The target was copper-exporting P-type ATPase A from Clostridia, possibly a single domain of it.

Target sequence: METVAFNVPTLSCGACSDKIQENVKGIKGVTNSSVDLKSQQLKVEYNPSDISPEEIKNHISKMGYEVL

Starting binder sequence: SPEDEVYVEMVAVRPLKDYYEIEVMKRRGAPPELVVRQVLATLRNMFGFSRREIRRARRELRRALRRLPRGERRVRFVVLKDQ

All structures and binding changes described here were predicted by computation, and none was observed in an experiment.

## Mutant 1: V6K

The binder bearing V6K was predicted to engage the target about as tightly as the current lead, at this point the starting design. V6, in a binder loop, had rested against the target's N7 and L68, whereas lysine touched only L68. The position apparently tolerated a long, charged side chain without profiting from it, and the change was not kept.

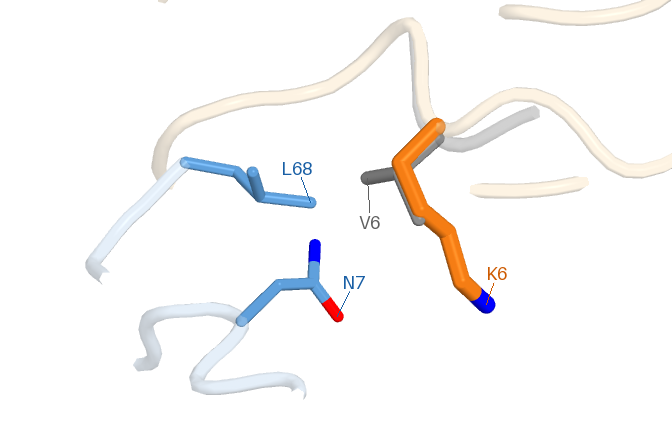
V6K beside the target's N7 and L68, with the old side chain in gray, the new one in orange and target residues in blue. These views use one predicted model apiece and draw its polar contacts as dashes; a bond that most other predictions lack is treated as absent in the text.

## Mutant 2: L16T

The L16T variant was compared with the current lead, and its predicted binding was equivalent. Neither leucine nor the smaller, polar threonine made lasting contact with the target from this loop, which probably explained the indifference. L16 stayed.

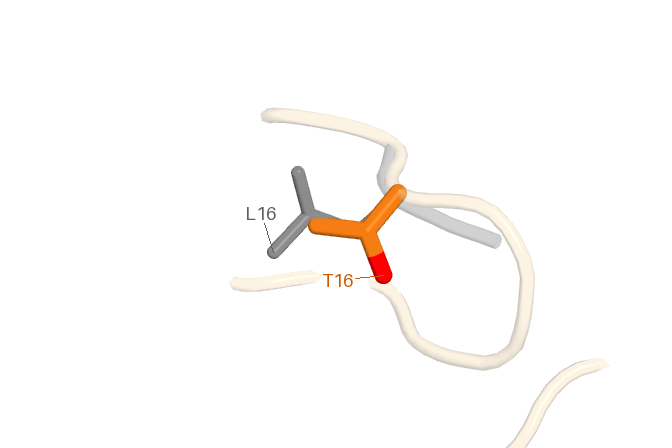
L16T, with no target residue near enough to be drawn.

## Mutant 3: V11Y, A12R, R14N

With V11Y, A12R and R14N, the binder ranked far below the current lead in predicted binding. All three lay in its first strand. V11 had formed a backbone hydrogen bond with the target's A5, A12 had sat against the target's V4, and R14 had made a salt bridge to the target's E2. The mutant yielded no reliable bound structure. Added bulk or the lost charge may have upset the pairing of binder and target strands, but the causes could not be separated.

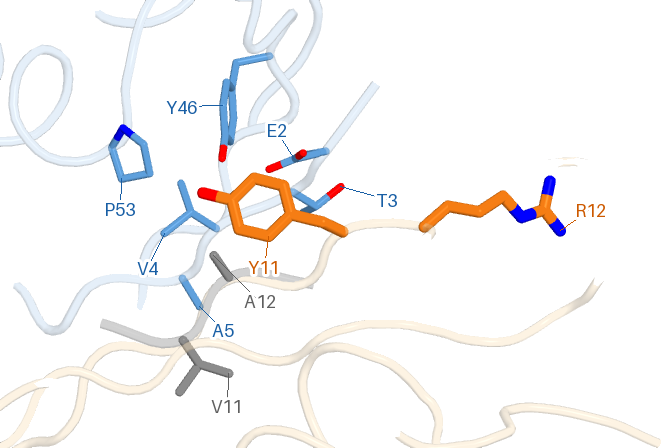
V11Y and A12R laid onto the earlier design's pose, near the target's E2, T3, V4 and A5.

## Mutant 4: V8L, R14G, R74I

Swapping in V8L, R14G and R74I was predicted to leave a far weaker binder. The backbone of loop residue V8 had hydrogen-bonded to the target's N7, while R74, in the binder's third strand, had no stable partner on the target. Again the complex could not be modelled with confidence. Glycine at 14 removed the side chain that paired with the target's E2, and it generally destabilizes strands, making it a plausible but unproven culprit.

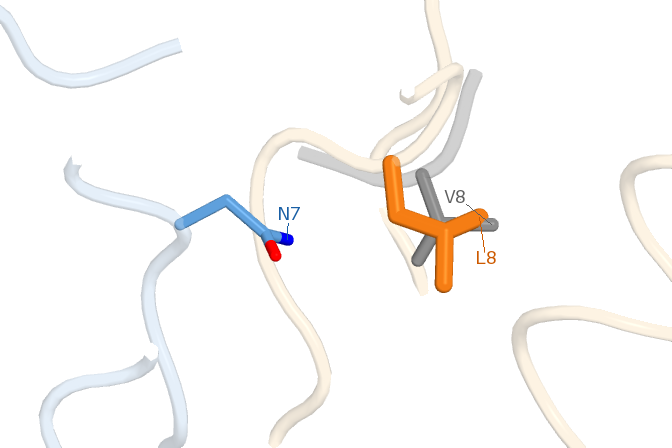
V8L next to the target's N7.

## Mutant 5: M10Y

The binder bearing M10Y was predicted to grip the target far more tightly than the current lead. Methionine, in the first strand, had lain against the target's V4, F6 and P53, and tyrosine met the same residues. The gain therefore seemed to come from a better fit: a broad, rigid ring could cover this hydrophobic patch between strand and helix more fully than a thin, flexible chain. This mutant became the current lead.

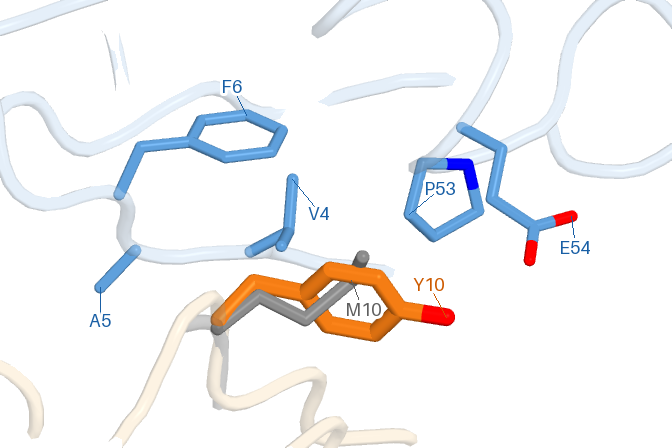
M10Y among the target's V4, F6, P53 and E54.

## Mutant 6: V13A, P15E, R74Q

The variant with V13A, P15E and R74Q was judged worse than the current lead in predicted binding. A13 preserved valine's backbone hydrogen bond to the target's T3, but E15 lost proline's faint touch on the target's M1. In the Y10 lead, R74 had formed a salt bridge with the target's E54, which neutral glutamine gave up. The binder's R14 also lost its bridge to the target's E2, and the binder's E9 came close to the like-charged E54. Poorer charge pairing may have outweighed the new contacts from binder residues Y10 and M46, though no single change could be blamed.

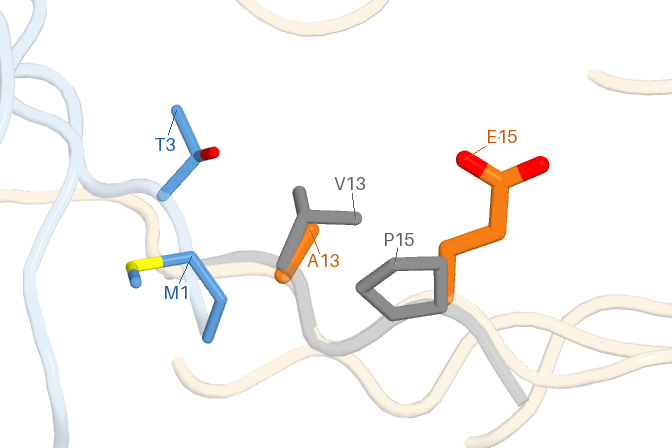
V13A and P15E near the target's M1 and T3.

## Mutant 7: Y10Q

With Y10Q, the binder likely ranked below the current lead. Glutamine still reached the target's F6 but no longer met V4 or P53, suggesting that a slimmer, polar side chain covered the patch poorly. Elsewhere the binder's F47 shifted from the target's V4 toward K43, and the bridge from the binder's R74 to the target's E54 disappeared. Y10 was retained.

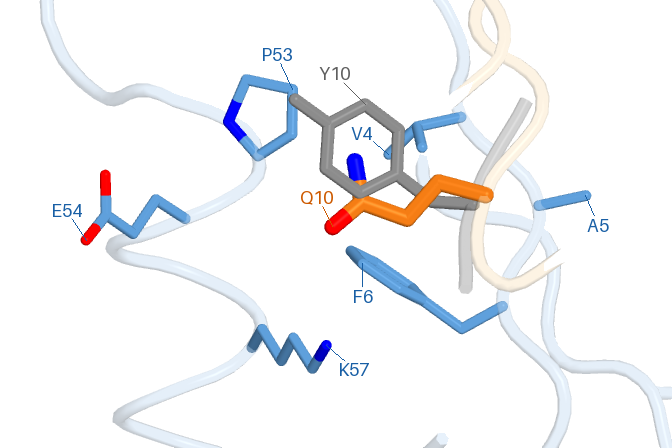
Y10Q facing the target's V4, F6 and P53.

## Mutant 8: E9Q, P15V, R74K

Introducing E9Q, P15V and R74K gave a far weaker binder in the prediction. E9, in the first strand, had paired with the target's K57 and leaned on L68. Glutamine kept the L68 contact and added hydrogen bonds to the backbone of the target's N7 and L68, but lost the salt bridge. The binder's R73 also approached K57, setting positive against positive. V15 made no lasting contact, and K74 preserved the bridge to the target's E54. The new hydrogen bonds apparently could not offset the less favorable charges around K57, although the other changes may have contributed.

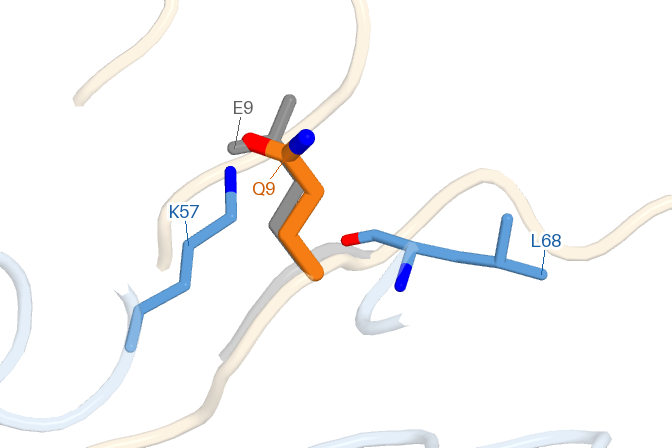
E9Q beside the target's K57 and L68.

## Mutant 9: E9D, V11L, A12L

The binder bearing E9D, V11L and A12L was expected to hold the target far less tightly than the current lead. The shorter aspartate lost the bridge to the target's K57, while L11 kept the backbone bond to A5. Where A12 had fitted against the target's V4, leucine only grazed it and its neighbors. Three further pairings vanished, those of the binder's Y10, F47 and R74 with the target's P53, V4 and E54, respectively. Extra bulk in the strand may have pried the surfaces apart.

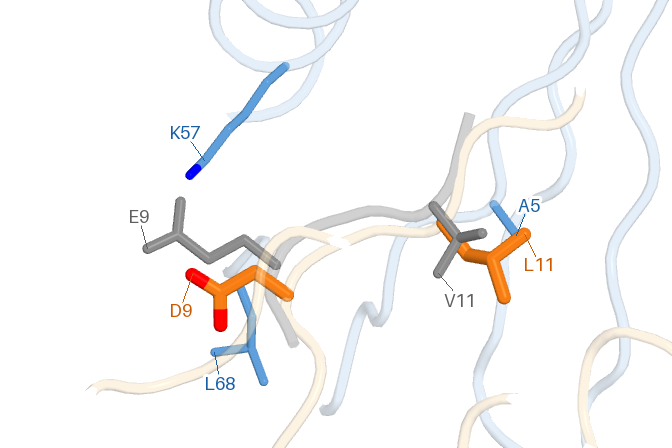
E9D and V11L near the target's A5, K57 and L68.

## Mutant 10: E3P, V6K, V8F

The variant combining E3P, V6K and V8F was judged better than the current lead in predicted binding. All three sat in the loop before the first strand. Position 3 had no steady contact before or after, and K6 touched the target's N7 and L68 as valine had. F8 kept the backbone hydrogen bond to N7 and also laid its ring against that residue. Since V6K alone had been neutral, this added packing was an attractive explanation, but an effect of proline or of the combination remained possible. All three changes passed into the new lead.

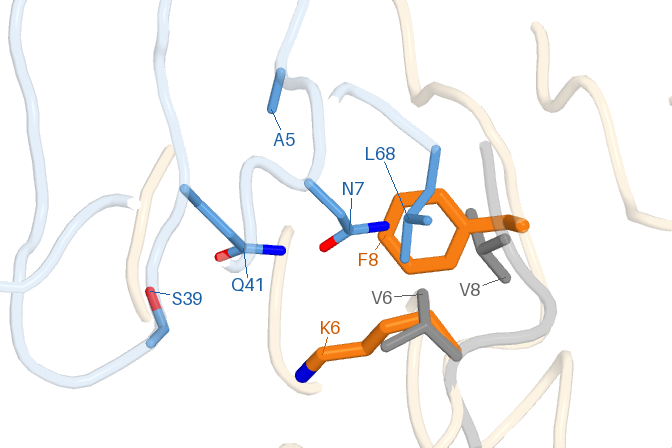
V6K and V8F near the target's A5, N7, Q41 and L68.

## Mutant 11: Y10I

With Y10I, the binder fell far below the current lead in predicted binding. Tyrosine had spanned the target's V4, F6 and P53, whereas the isoleucine mutant produced no trustworthy complex. Hydrophobicity alone was apparently insufficient. Isoleucine is short and branches next to the backbone, so it may have lacked the reach that methionine, glutamine and tyrosine had to varying degrees.

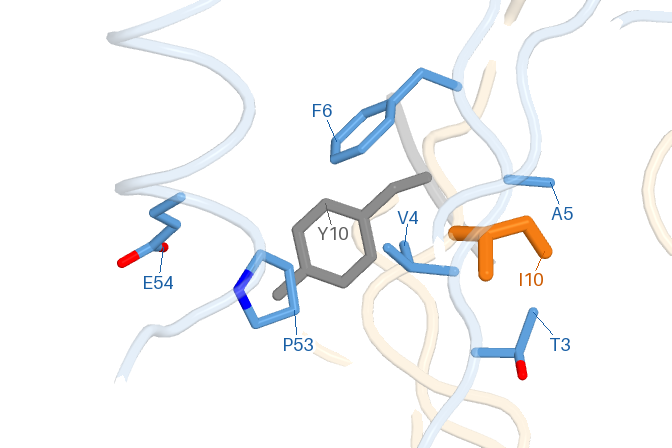
Y10I laid onto the earlier design's pose, facing the target's V4, F6 and P53.

## Mutant 12: E9Y

Swapping in E9Y was predicted to weaken binding relative to the current lead. Tyrosine still rested on the target's L68 but could not form a salt bridge with K57. Because this change was made alone, it gave direct support to the idea that glutamate's charge mattered here. E9 stayed.

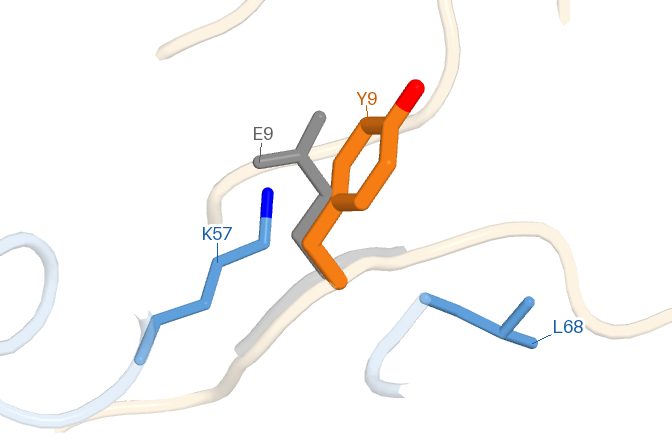
E9Y beside the target's K57 and L68.

## Mutant 13: F8Y, V13A, R27K

The binder bearing F8Y, V13A and R27K was modelled as engaging the target far less tightly than the current lead. Y8 kept phenylalanine's contacts with the target's N7 and added a hydrogen bond to Q41. A13 held the backbone bond to the target's T3, and loop residue K27 lost only arginine's slight touch on the target's L68. These contacts did not explain so large a drop. Alanine favors strands less than valine does, and both mutants containing V13A fared poorly, but that change was never tested alone.

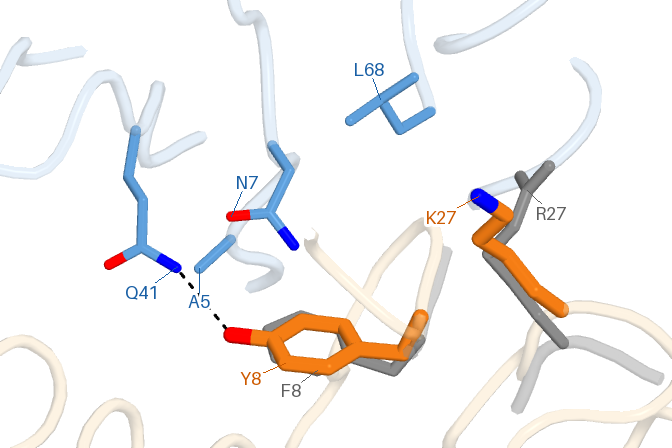
F8Y and R27K with the target's N7, Q41 and L68.

## Mutant 14: K26V

The K26V variant was judged equivalent to the current lead in predicted binding. Position 26, in the binder's second strand, made no persistent contact with the target as either residue. Valine suits strands, but no benefit emerged, and the change was dropped.

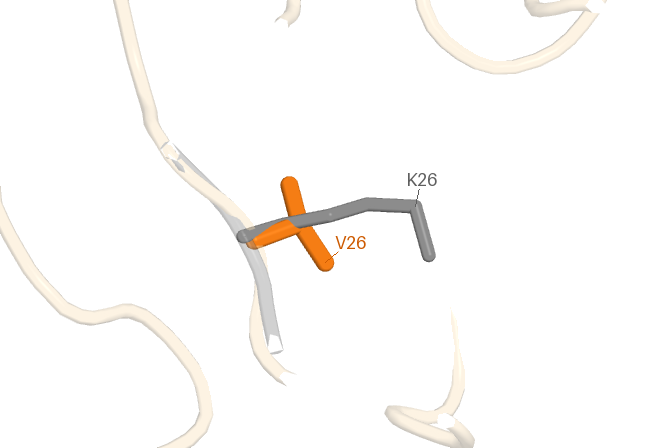
K26V, with no target residue within drawing range.

## Mutant 15: K6P, F8V, R28A

With K6P, F8V and R28A, the binder likely ranked far below the current lead. P6 touched the target's L68 but no longer N7, and V8 kept its backbone bond to N7 while losing the ring's packing. Loop position 28 had no steady contact either way. The result fitted a role for side-chain packing around the target's N7, although proline might also have distorted the binder's loop.

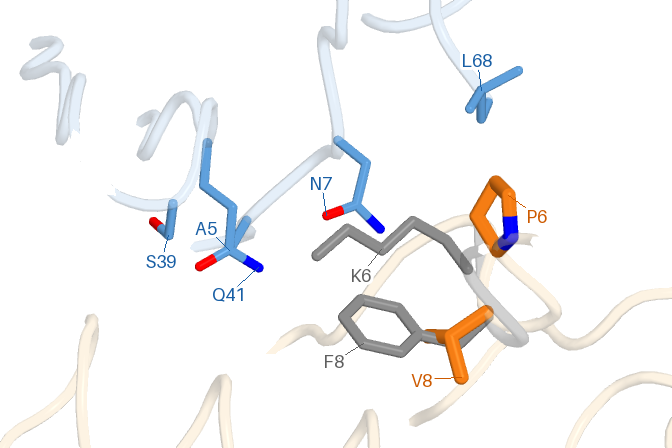
F8V and K6P around the target's N7 and L68.

## Mutant 16: F47L

Substituting F47L was predicted to leave an about equally good binder. From the binder's first helix, F47 had covered the target's T3, V4, A5 and K43, and leucine reached all but V4. New hydrogen bonds appeared elsewhere, from the binder's K6 to the backbone of the target's S39 and from the binder's E9 and Q38 to the target's N7. Either the ring was dispensable or these bonds compensated for it. The lead kept F47.

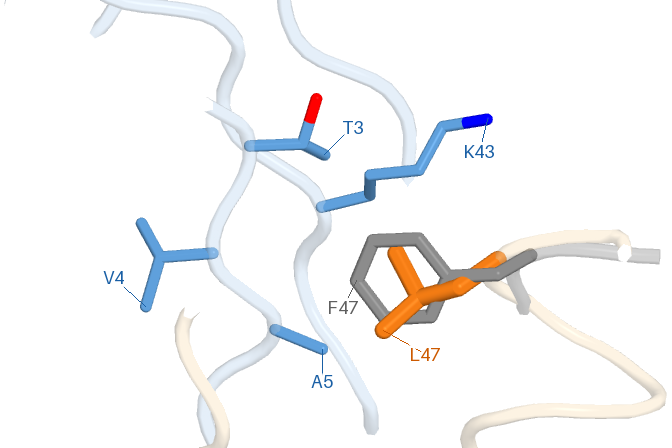
F47L against the target's T3, V4, A5 and K43.

## Mutant 17: P3K, E9D, R74Q

The binder bearing P3K, E9D and R74Q was predicted to engage the target less tightly than the current lead. Position 3 still made no steady contact. This time aspartate kept the bridge to the target's K57 and the contact with L68, and gained a backbone bond to N7. Q74 again forfeited the bridge to the target's E54. That was the clearest loss at the interface, though the other changes could have shared the cost.

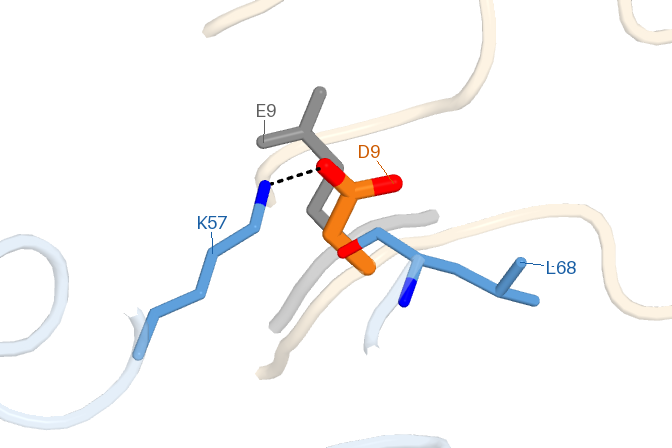
E9D beside the target's K57 and L68.

## Mutant 18: K6R

The K6R variant was judged on a par with the current lead in predicted binding. Arginine kept lysine's contacts with the target's N7 and L68 and added a hydrogen bond to the backbone of S39. Such a bond from a flexible side chain may be worth little when it competes with water. K6 was retained.

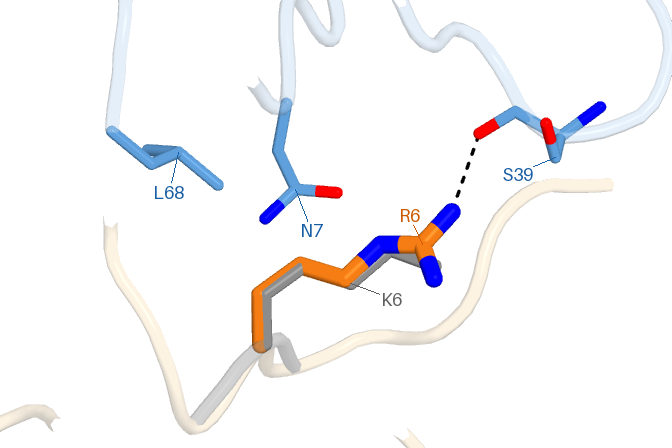
K6R near the target's N7, S39 and L68.

## What the predictions favored

The best design was mutant 10, carrying E3P, V6K, V8F and M10Y. It was predicted to bind far better than the starting design, with a confidently modelled interface.

Final binder sequence: SPPDEKYFEYVAVRPLKDYYEIEVMKRRGAPPELVVRQVLATLRNMFGFSRREIRRARRELRRALRRLPRGERRVRFVVLKDQ

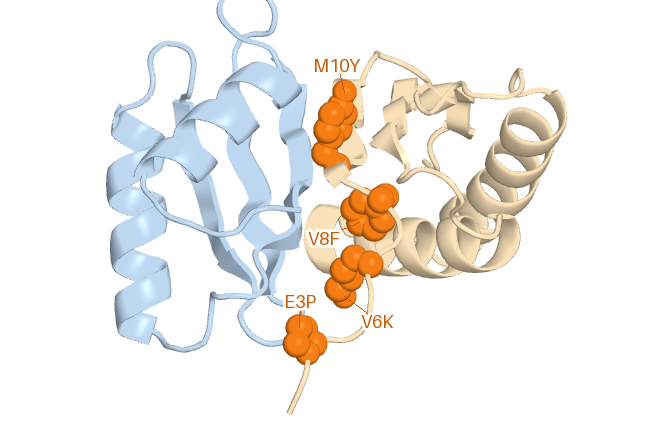
The final complex, with the target in pale blue, the binder in pale orange and side chains that differ from the start as orange spheres.

The predictions favored a binder strand paired with the target's first strand, through backbone bonds from V11 and V13 to the target's A5 and T3. The clearest side-chain preference was at binder position 10, where tyrosine covered the target's V4, F6 and P53 better than methionine, glutamine or isoleucine appeared to. Phenylalanine at 8, against the target's N7, also seemed useful, though it was never isolated.

Around this core, the models favored glutamate at binder position 9 opposite the target's K57 and, less certainly, a positive residue at 74 opposite E54. The binder's R14 rested on the target's E2, without a salt bridge in the final model. From the helix, T42 hydrogen-bonded to the target's Q41 and M46 lay across D36, Q41 and K43, neither having been varied. Binder position 47 accepted phenylalanine or leucine, position 6 accepted valine, lysine or arginine, and the changes at 16 and 26 made little difference.

The predictions argued against losing the ring at binder position 10 or the charge at 9. On evidence from combined changes only, they also disfavored enlarging 11 and 12, trimming 13 or 14, and placing proline at 6. Extra hydrogen bonds were no dependable sign of better predicted binding, which seemed to rest more on close packing and matched charges.